Designing a nanobody against a cyanobacterial DUF393 protein

The target was a DUF393 domain-containing protein from Cyanophyceae, with this sequence: MSYIVIYDGNCNLCVTLVQVLESIDKGELFEYIPMQDLEKLNQFGITAQDCEMGMILIDGNALECRWQGSDAAEEIGRLLPVGVINSLT

The starting nanobody, numbered sequentially along its chain, was: EVQLLESGGGLVQPGGSLRLSCAASGRTSNISRQAWFRQAPGKERELVSEIDSDGNINYADSVKGRFTISRDNSKNTLYLQMNSLKPEDTAVYYCNAELGRGRPFYVYWGQGTLVTVSS

All structures and binding effects described here were predicted by computation rather than measured.

The first variant made two swaps in CDR3, P104E and F105Y, and was expected to be a stronger binder. Y105 kept the phenylalanine's backbone hydrogen bond to target R66 and still lay against R66 and W67, though no longer Q68. E104 touched target C65 and W67, as the proline had, but not R66. No contact was added, so the contacts did not explain the gain. This became the working design.

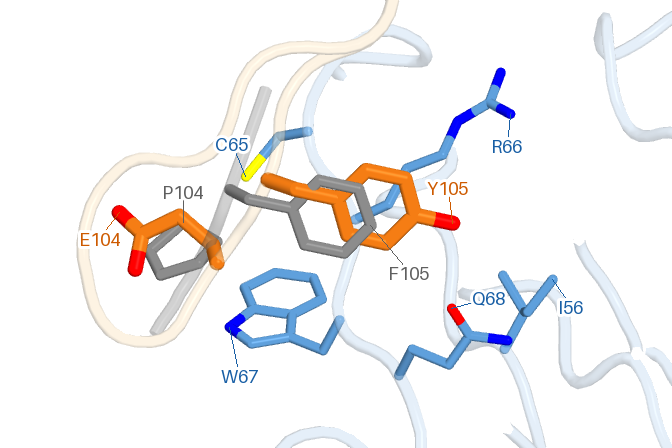
F105Y and P104E near target C65, R66, W67 and Q68, with old side chains gray, new ones orange and target residues blue. Each close-up shows one of several predicted models, with close polar atoms joined by dashes; the text goes by what most predictions agree on, which may be fewer bonds.

With E50N in CDR2 and Y106M in CDR3, the modelled interaction got much weaker, and no reliable complex emerged. Binder E50 had hydrogen-bonded to target T47 and rested against Q49, despite the like charge of target D50 nearby. Y106 had covered target E64 and C65. Either the shorter side chain at 50 or the missing ring at 106 could have been responsible.

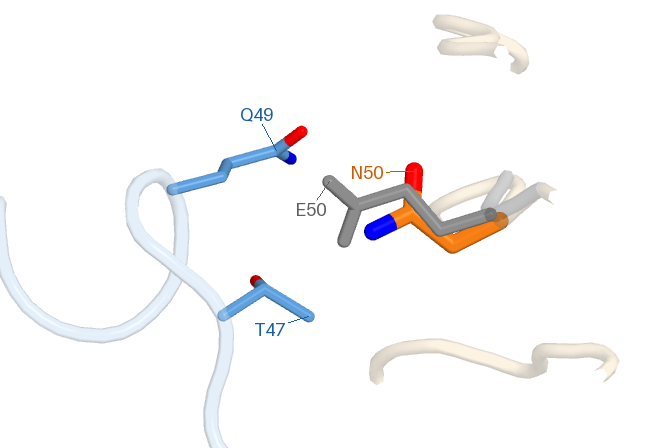
E50N beside target T47 and Q49, with the variant overlaid on the earlier design's pose.

N58H, Y105L and Y108L together were predicted to be very harmful. The nanobody could not be placed with confidence, so only the old contacts offered clues. N58 in CDR2 had hydrogen-bonded to target Q49, Y105 had lain on R66 and W67, and Y108 had touched E64. Leucine keeps some of a tyrosine's hydrophobicity but lacks its flat face.

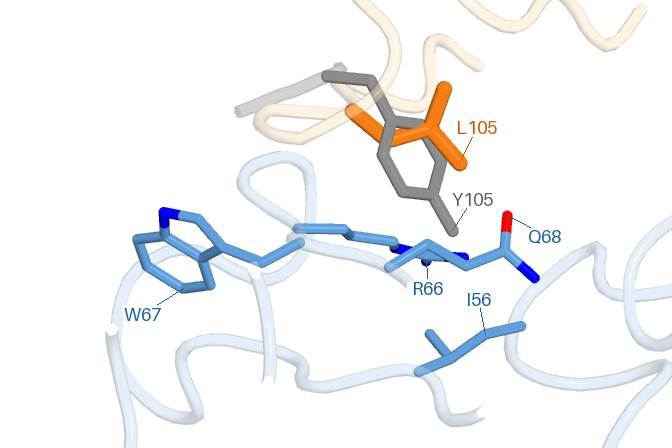
Y105L near target R66, W67 and Q68, superimposed on the earlier pose.

Pairing Y105G with Y106H gave what was expected to be a far weaker binder, without a dependable binding mode. Both tyrosines had rested on the target strand around C65 and R66. Glycine removes the side chain and loosens the backbone, while histidine offers a smaller, more polar ring, so the pairing with that strand may have lost its support.

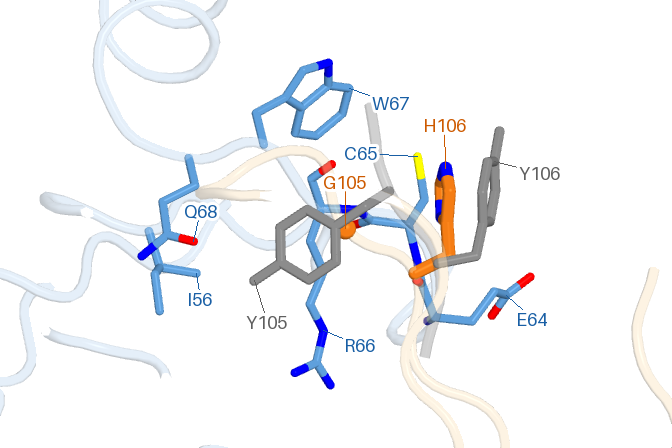
Y105G and Y106H along target E64 to Q68, laid over the earlier pose.

The modelled interaction got stronger with R33K in CDR1 and E98R in CDR3. Binder E98 had sat close to target D50, acid against acid. R98 instead formed a salt bridge with D50 and a hydrogen bond to Q68. K33 kept the arginine's salt bridge to D50 but dropped its hydrogen bond to the target G45 backbone. Binder Y105 picked up Q68, and Y108 let go of E64. Relieving the repulsion was a plausible reason for the gain, though the swaps were not separated. Both joined the working design.

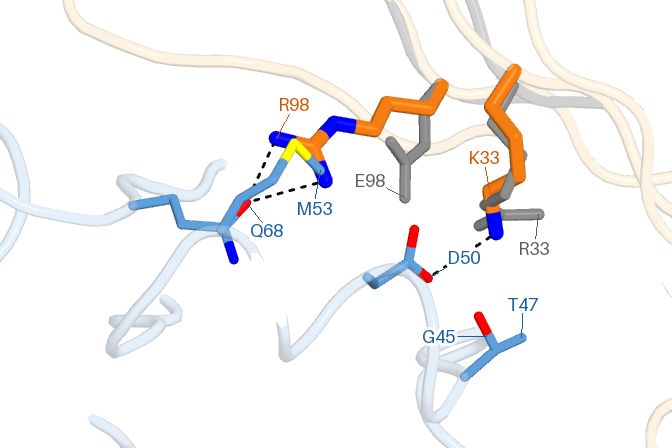
R33K and E98R with target G45, T47, D50 and Q68.

E50Y with V107W was predicted to be strongly harmful. Y50 still touched target T47 and Q49 but lacked the glutamate's hydrogen bond to T47. In CDR3, W107 kept the valine's backbone bond to target E64 and its contact with R66, and also reached G45, I46 and D50. Binder K33 gained hydrogen bonds, but N58 lost its bond to Q49, Y105 left R66, and R103 lost a salt bridge to E75. The bulky rings may have made their contacts at the expense of the surrounding fit.

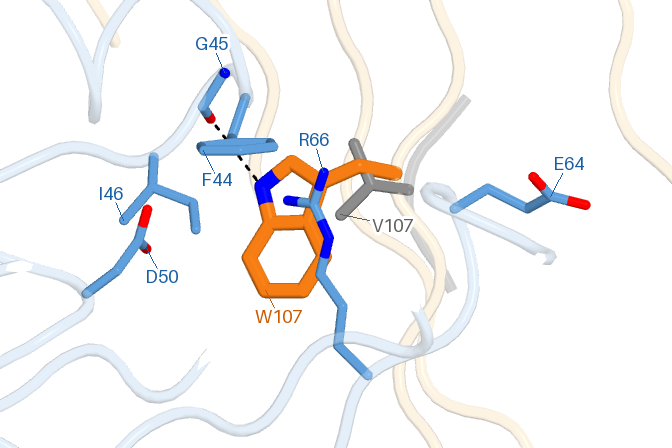
V107W among target G45, I46, D50, E64 and R66.

A variant carrying N58Y and Y106H was expected to bind much more weakly. Y58 made no lasting contact where the asparagine had bonded to target Q49, and binder E50 and D52 lost contacts with Q49 too. H106 touched target E64 but no longer C65, which binder E104 also left. Both the CDR2 and CDR3 patches had thinned.

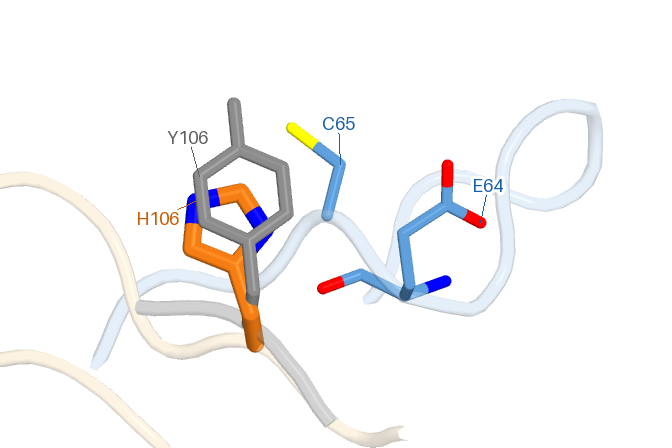
Y106H beside target E64 and C65.

Y105E and Y106M made the modelled interaction far weaker and left its geometry uncertain. The two rings had spanned target E64 to Q68. Glutamate might seem a natural partner for target R66, but Y105 had engaged it through backbone bonding and surface contact, and a charge was probably a poor substitute for that surface.

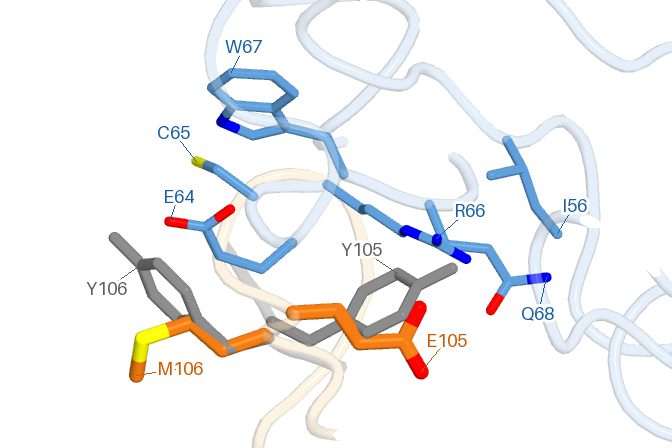
Y105E and Y106M along target E64 to Q68, placed on the earlier pose.

R98H combined with Y105W was also predicted to do great harm. H98 bonded to the target G45 backbone but gave up the arginine's links to D50 and Q68, as might be expected of a shorter, mostly neutral side chain. W105 kept the tyrosine's contacts and added target I46 and I56, while its neighbor E104 came away from C65 and W67. A wider footprint at 105 did not make up for what the pair cost.

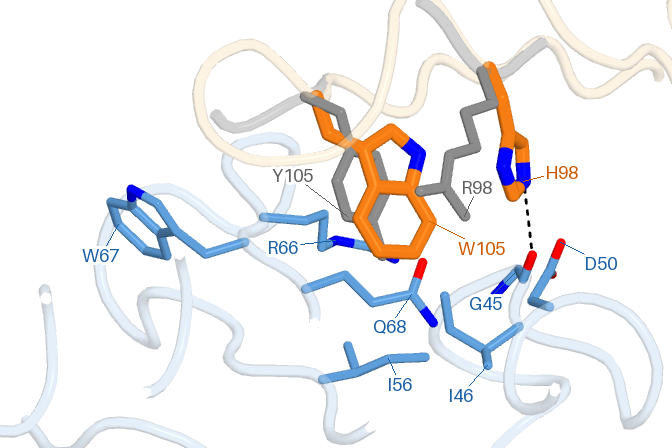
Y105W and R98H with target G45, I46, D50, I56, R66, W67 and Q68.

The variant with N58T and R98K was expected to be a weaker binder. T58 did not sustain the asparagine's hydrogen bond to target Q49. K98 preserved the salt bridge to target D50 but bonded to the G45 backbone instead of Q68, and binder Y105 lost Q68 as well. Arginine's longer, forked side chain may have been better at reaching Q68, although the change at 58 could also have contributed.

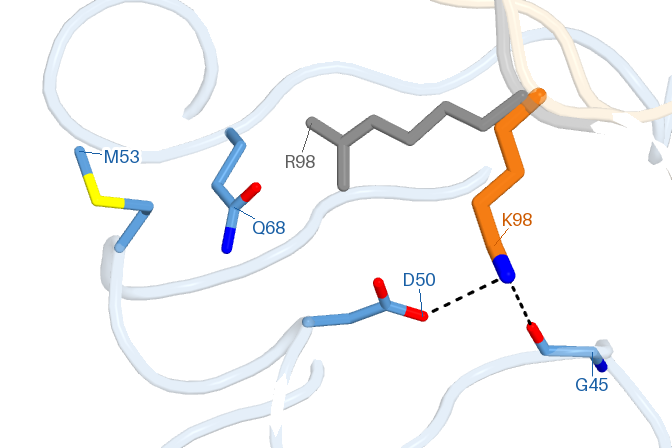
R98K near target G45, D50 and Q68.

D52P in CDR2, with G100D and V107L in CDR3, was predicted to be helpful. L107 kept the valine's backbone bond to target E64 and its contact with R66, and extended to G45. P52 only grazed target Q49, which the aspartate had hydrogen-bonded, but binder N56 gained a backbone hydrogen bond with Q49 and K33 bonded to T47. Position 100 made no stable contact before or after. R98 lost its salt bridge to target D50, so that bridge appeared dispensable. The leucine's extra reach may have helped, but it was not tested alone. All three swaps entered the working design.

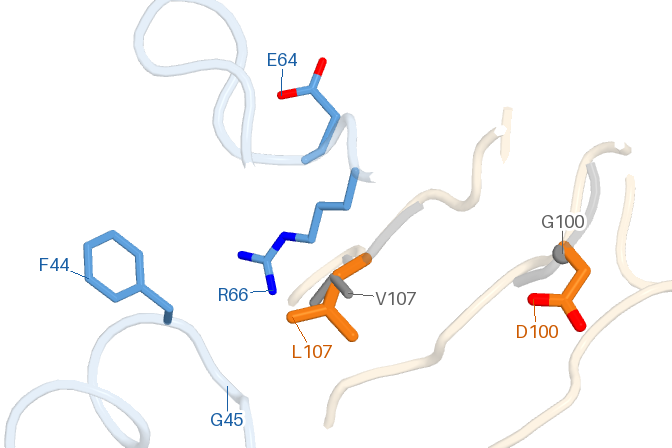
V107L and G100D, with target F44, G45, E64 and R66.

K33R with N58S left the modelled interaction about the same. R33 kept the salt bridge to target D50 and exchanged the lysine's bond to T47 for one to the G45 backbone. S58 only brushed target Q49, suggesting that the asparagine's hydrogen bond was not essential here, and either positive residue seemed to serve at 33. The working design kept K33 and N58.

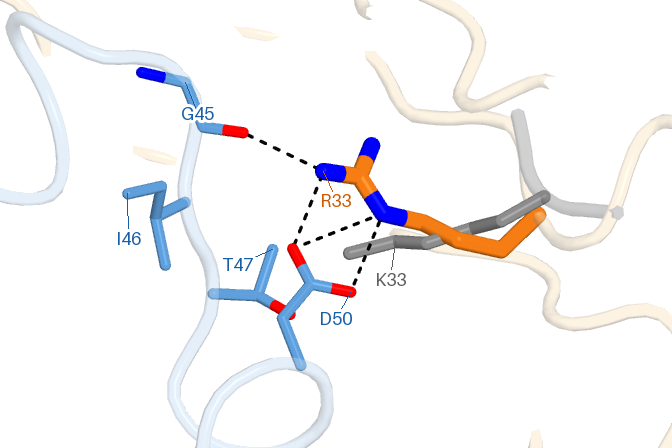
K33R near target G45, I46, T47 and D50.

E104F and Y105E were expected to make a much weaker binder, and no trustworthy arrangement of the complex was found. E104 had touched target W67, while Y105 had rested on both R66 and W67. The swaps effectively moved the ring back one position, where it apparently could not stand in for the tyrosine.

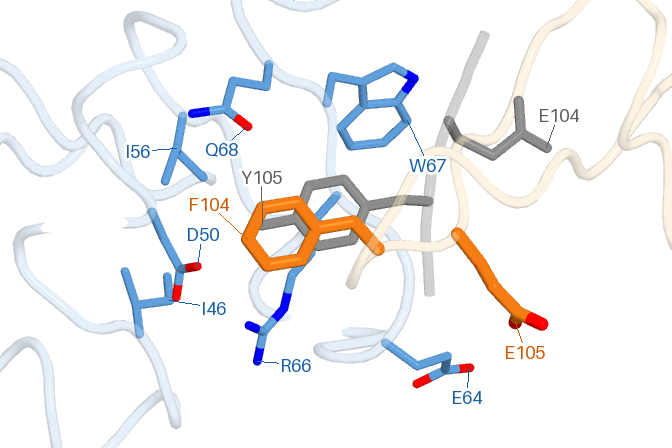
Y105E and E104F with target E64, R66, W67 and Q68.

The modelled interaction weakened sharply with R103Y and Y105H, again with no convincing placement. R103 in CDR3 had formed a salt bridge with E74 on a target helix, which a neutral tyrosine cannot do. Histidine at 105 also offered less hydrophobic surface to target R66 and W67. The two effects could not be told apart.

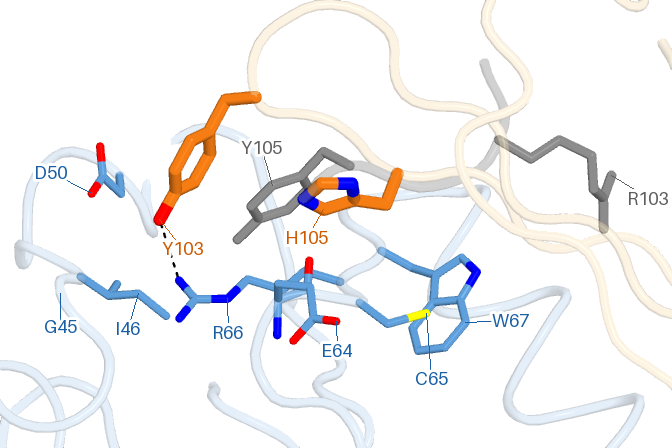
Y105H and R103Y with target E64, C65, R66 and W67.

Three CDR3 swaps, N96T, R103I and L107A, were predicted to be severely harmful, leaving the docking unresolved. N96 had only skimmed target G45. The likelier costs were the charge that R103 had offered to target E74 and the leucine's contact with G45 and R66, which alanine is probably too short to fill.

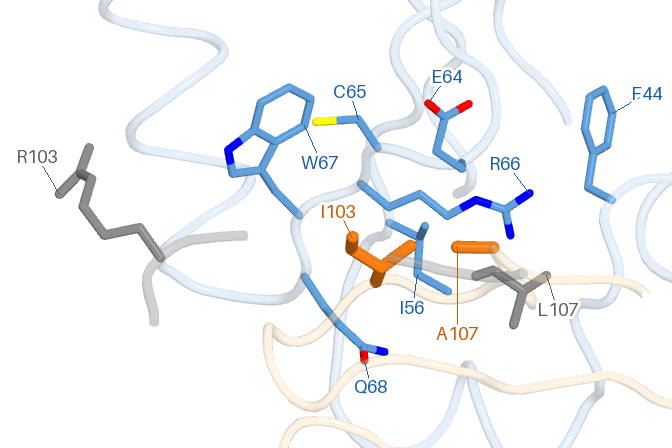
L107A and R103I with target F44, E64, C65, R66 and W67, set on the earlier pose.

G102N and Y106F were predicted to be harmless, though no improvement. Position 102 stayed at the fringe of target D71, and F106 covered E64 and C65 just as the tyrosine had. Binder R103 came near the like charge of target R78 with no evident net cost. The ring at 106 thus seemed to matter more than its hydroxyl. Neither swap was kept.

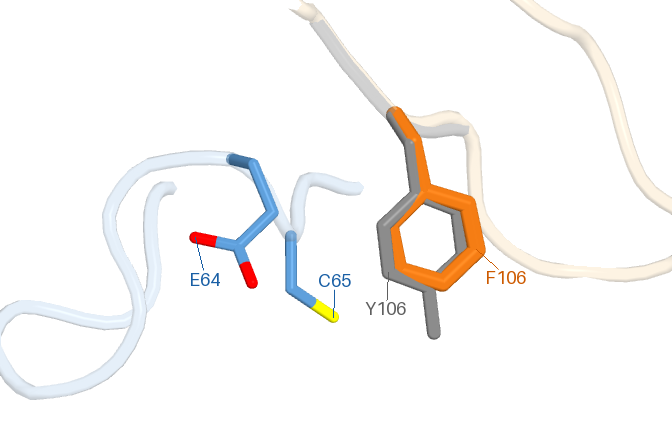
Y106F against target E64 and C65.

With E104K and Y105M, the nanobody was expected to be a weaker binder. K104 kept target W67 and added C65. M105 held the backbone bond to target R66 but touched Q68 in place of W67. Binder R98 and R103 gained salt bridges to target D50 and D71, while R98 lost Q68 and Y106 lost E64. The new charge pairs evidently did not offset the losses.

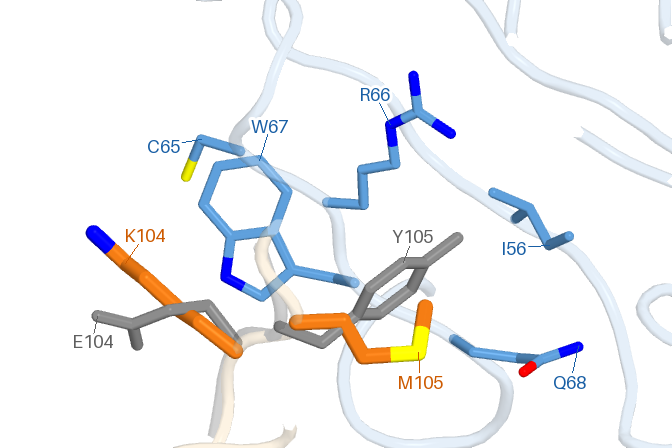
Y105M and E104K beside target C65, R66, W67 and Q68.

The best design overall therefore carried R33K, D52P, E98R, G100D, P104E, F105Y and V107L. It was predicted to bind far more strongly than the start, with a confidently modelled interface. Its sequence was: EVQLLESGGGLVQPGGSLRLSCAASGRTSNISKQAWFRQAPGKERELVSEIPSDGNINYADSVKGRFTISRDNSKNTLYLQMNSLKPEDTAVYYCNARLDRGREYYLYWGQGTLVTVSS

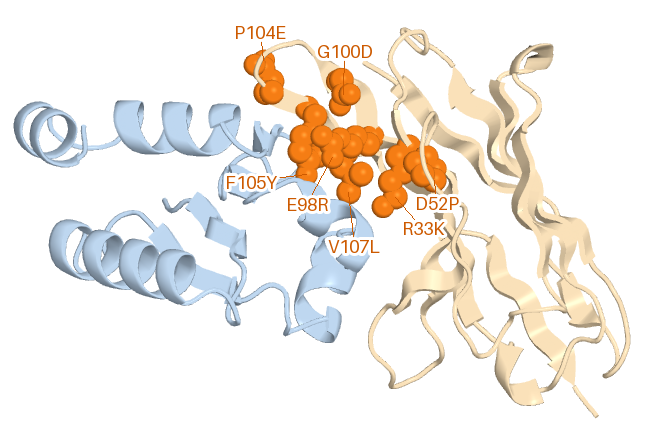
The final complex, with the target pale blue, the binder pale orange and side chains that differ from the start as orange spheres.

The predictions favored a CDR3 paired along target E64 to W67 through the backbones of binder 105 and 107. They favored tyrosine or phenylalanine at both 105 and 106, and a medium-sized hydrophobic residue such as leucine at 107. Around the target's acids they favored lysine or arginine at 33 for D50, arginine at 98 reaching Q68, and arginine at 103 for E74. Binder E50 was best left bonding to target T47 and Q49, with a small polar residue, asparagine or serine, at 58. Framework F37, R45, L47 and W109 completed the interface against target N42 to T47, but were never varied.

Every swap came with others, so the warnings are inferences. The predictions disfavored other residues at 105, histidine or methionine at 106, tryptophan or alanine at 107, rings at 58, an acid at 98 beside target D50, and loss of the charge at 103. Extra contacts were no guarantee of a better predicted binder when the existing ones were disturbed.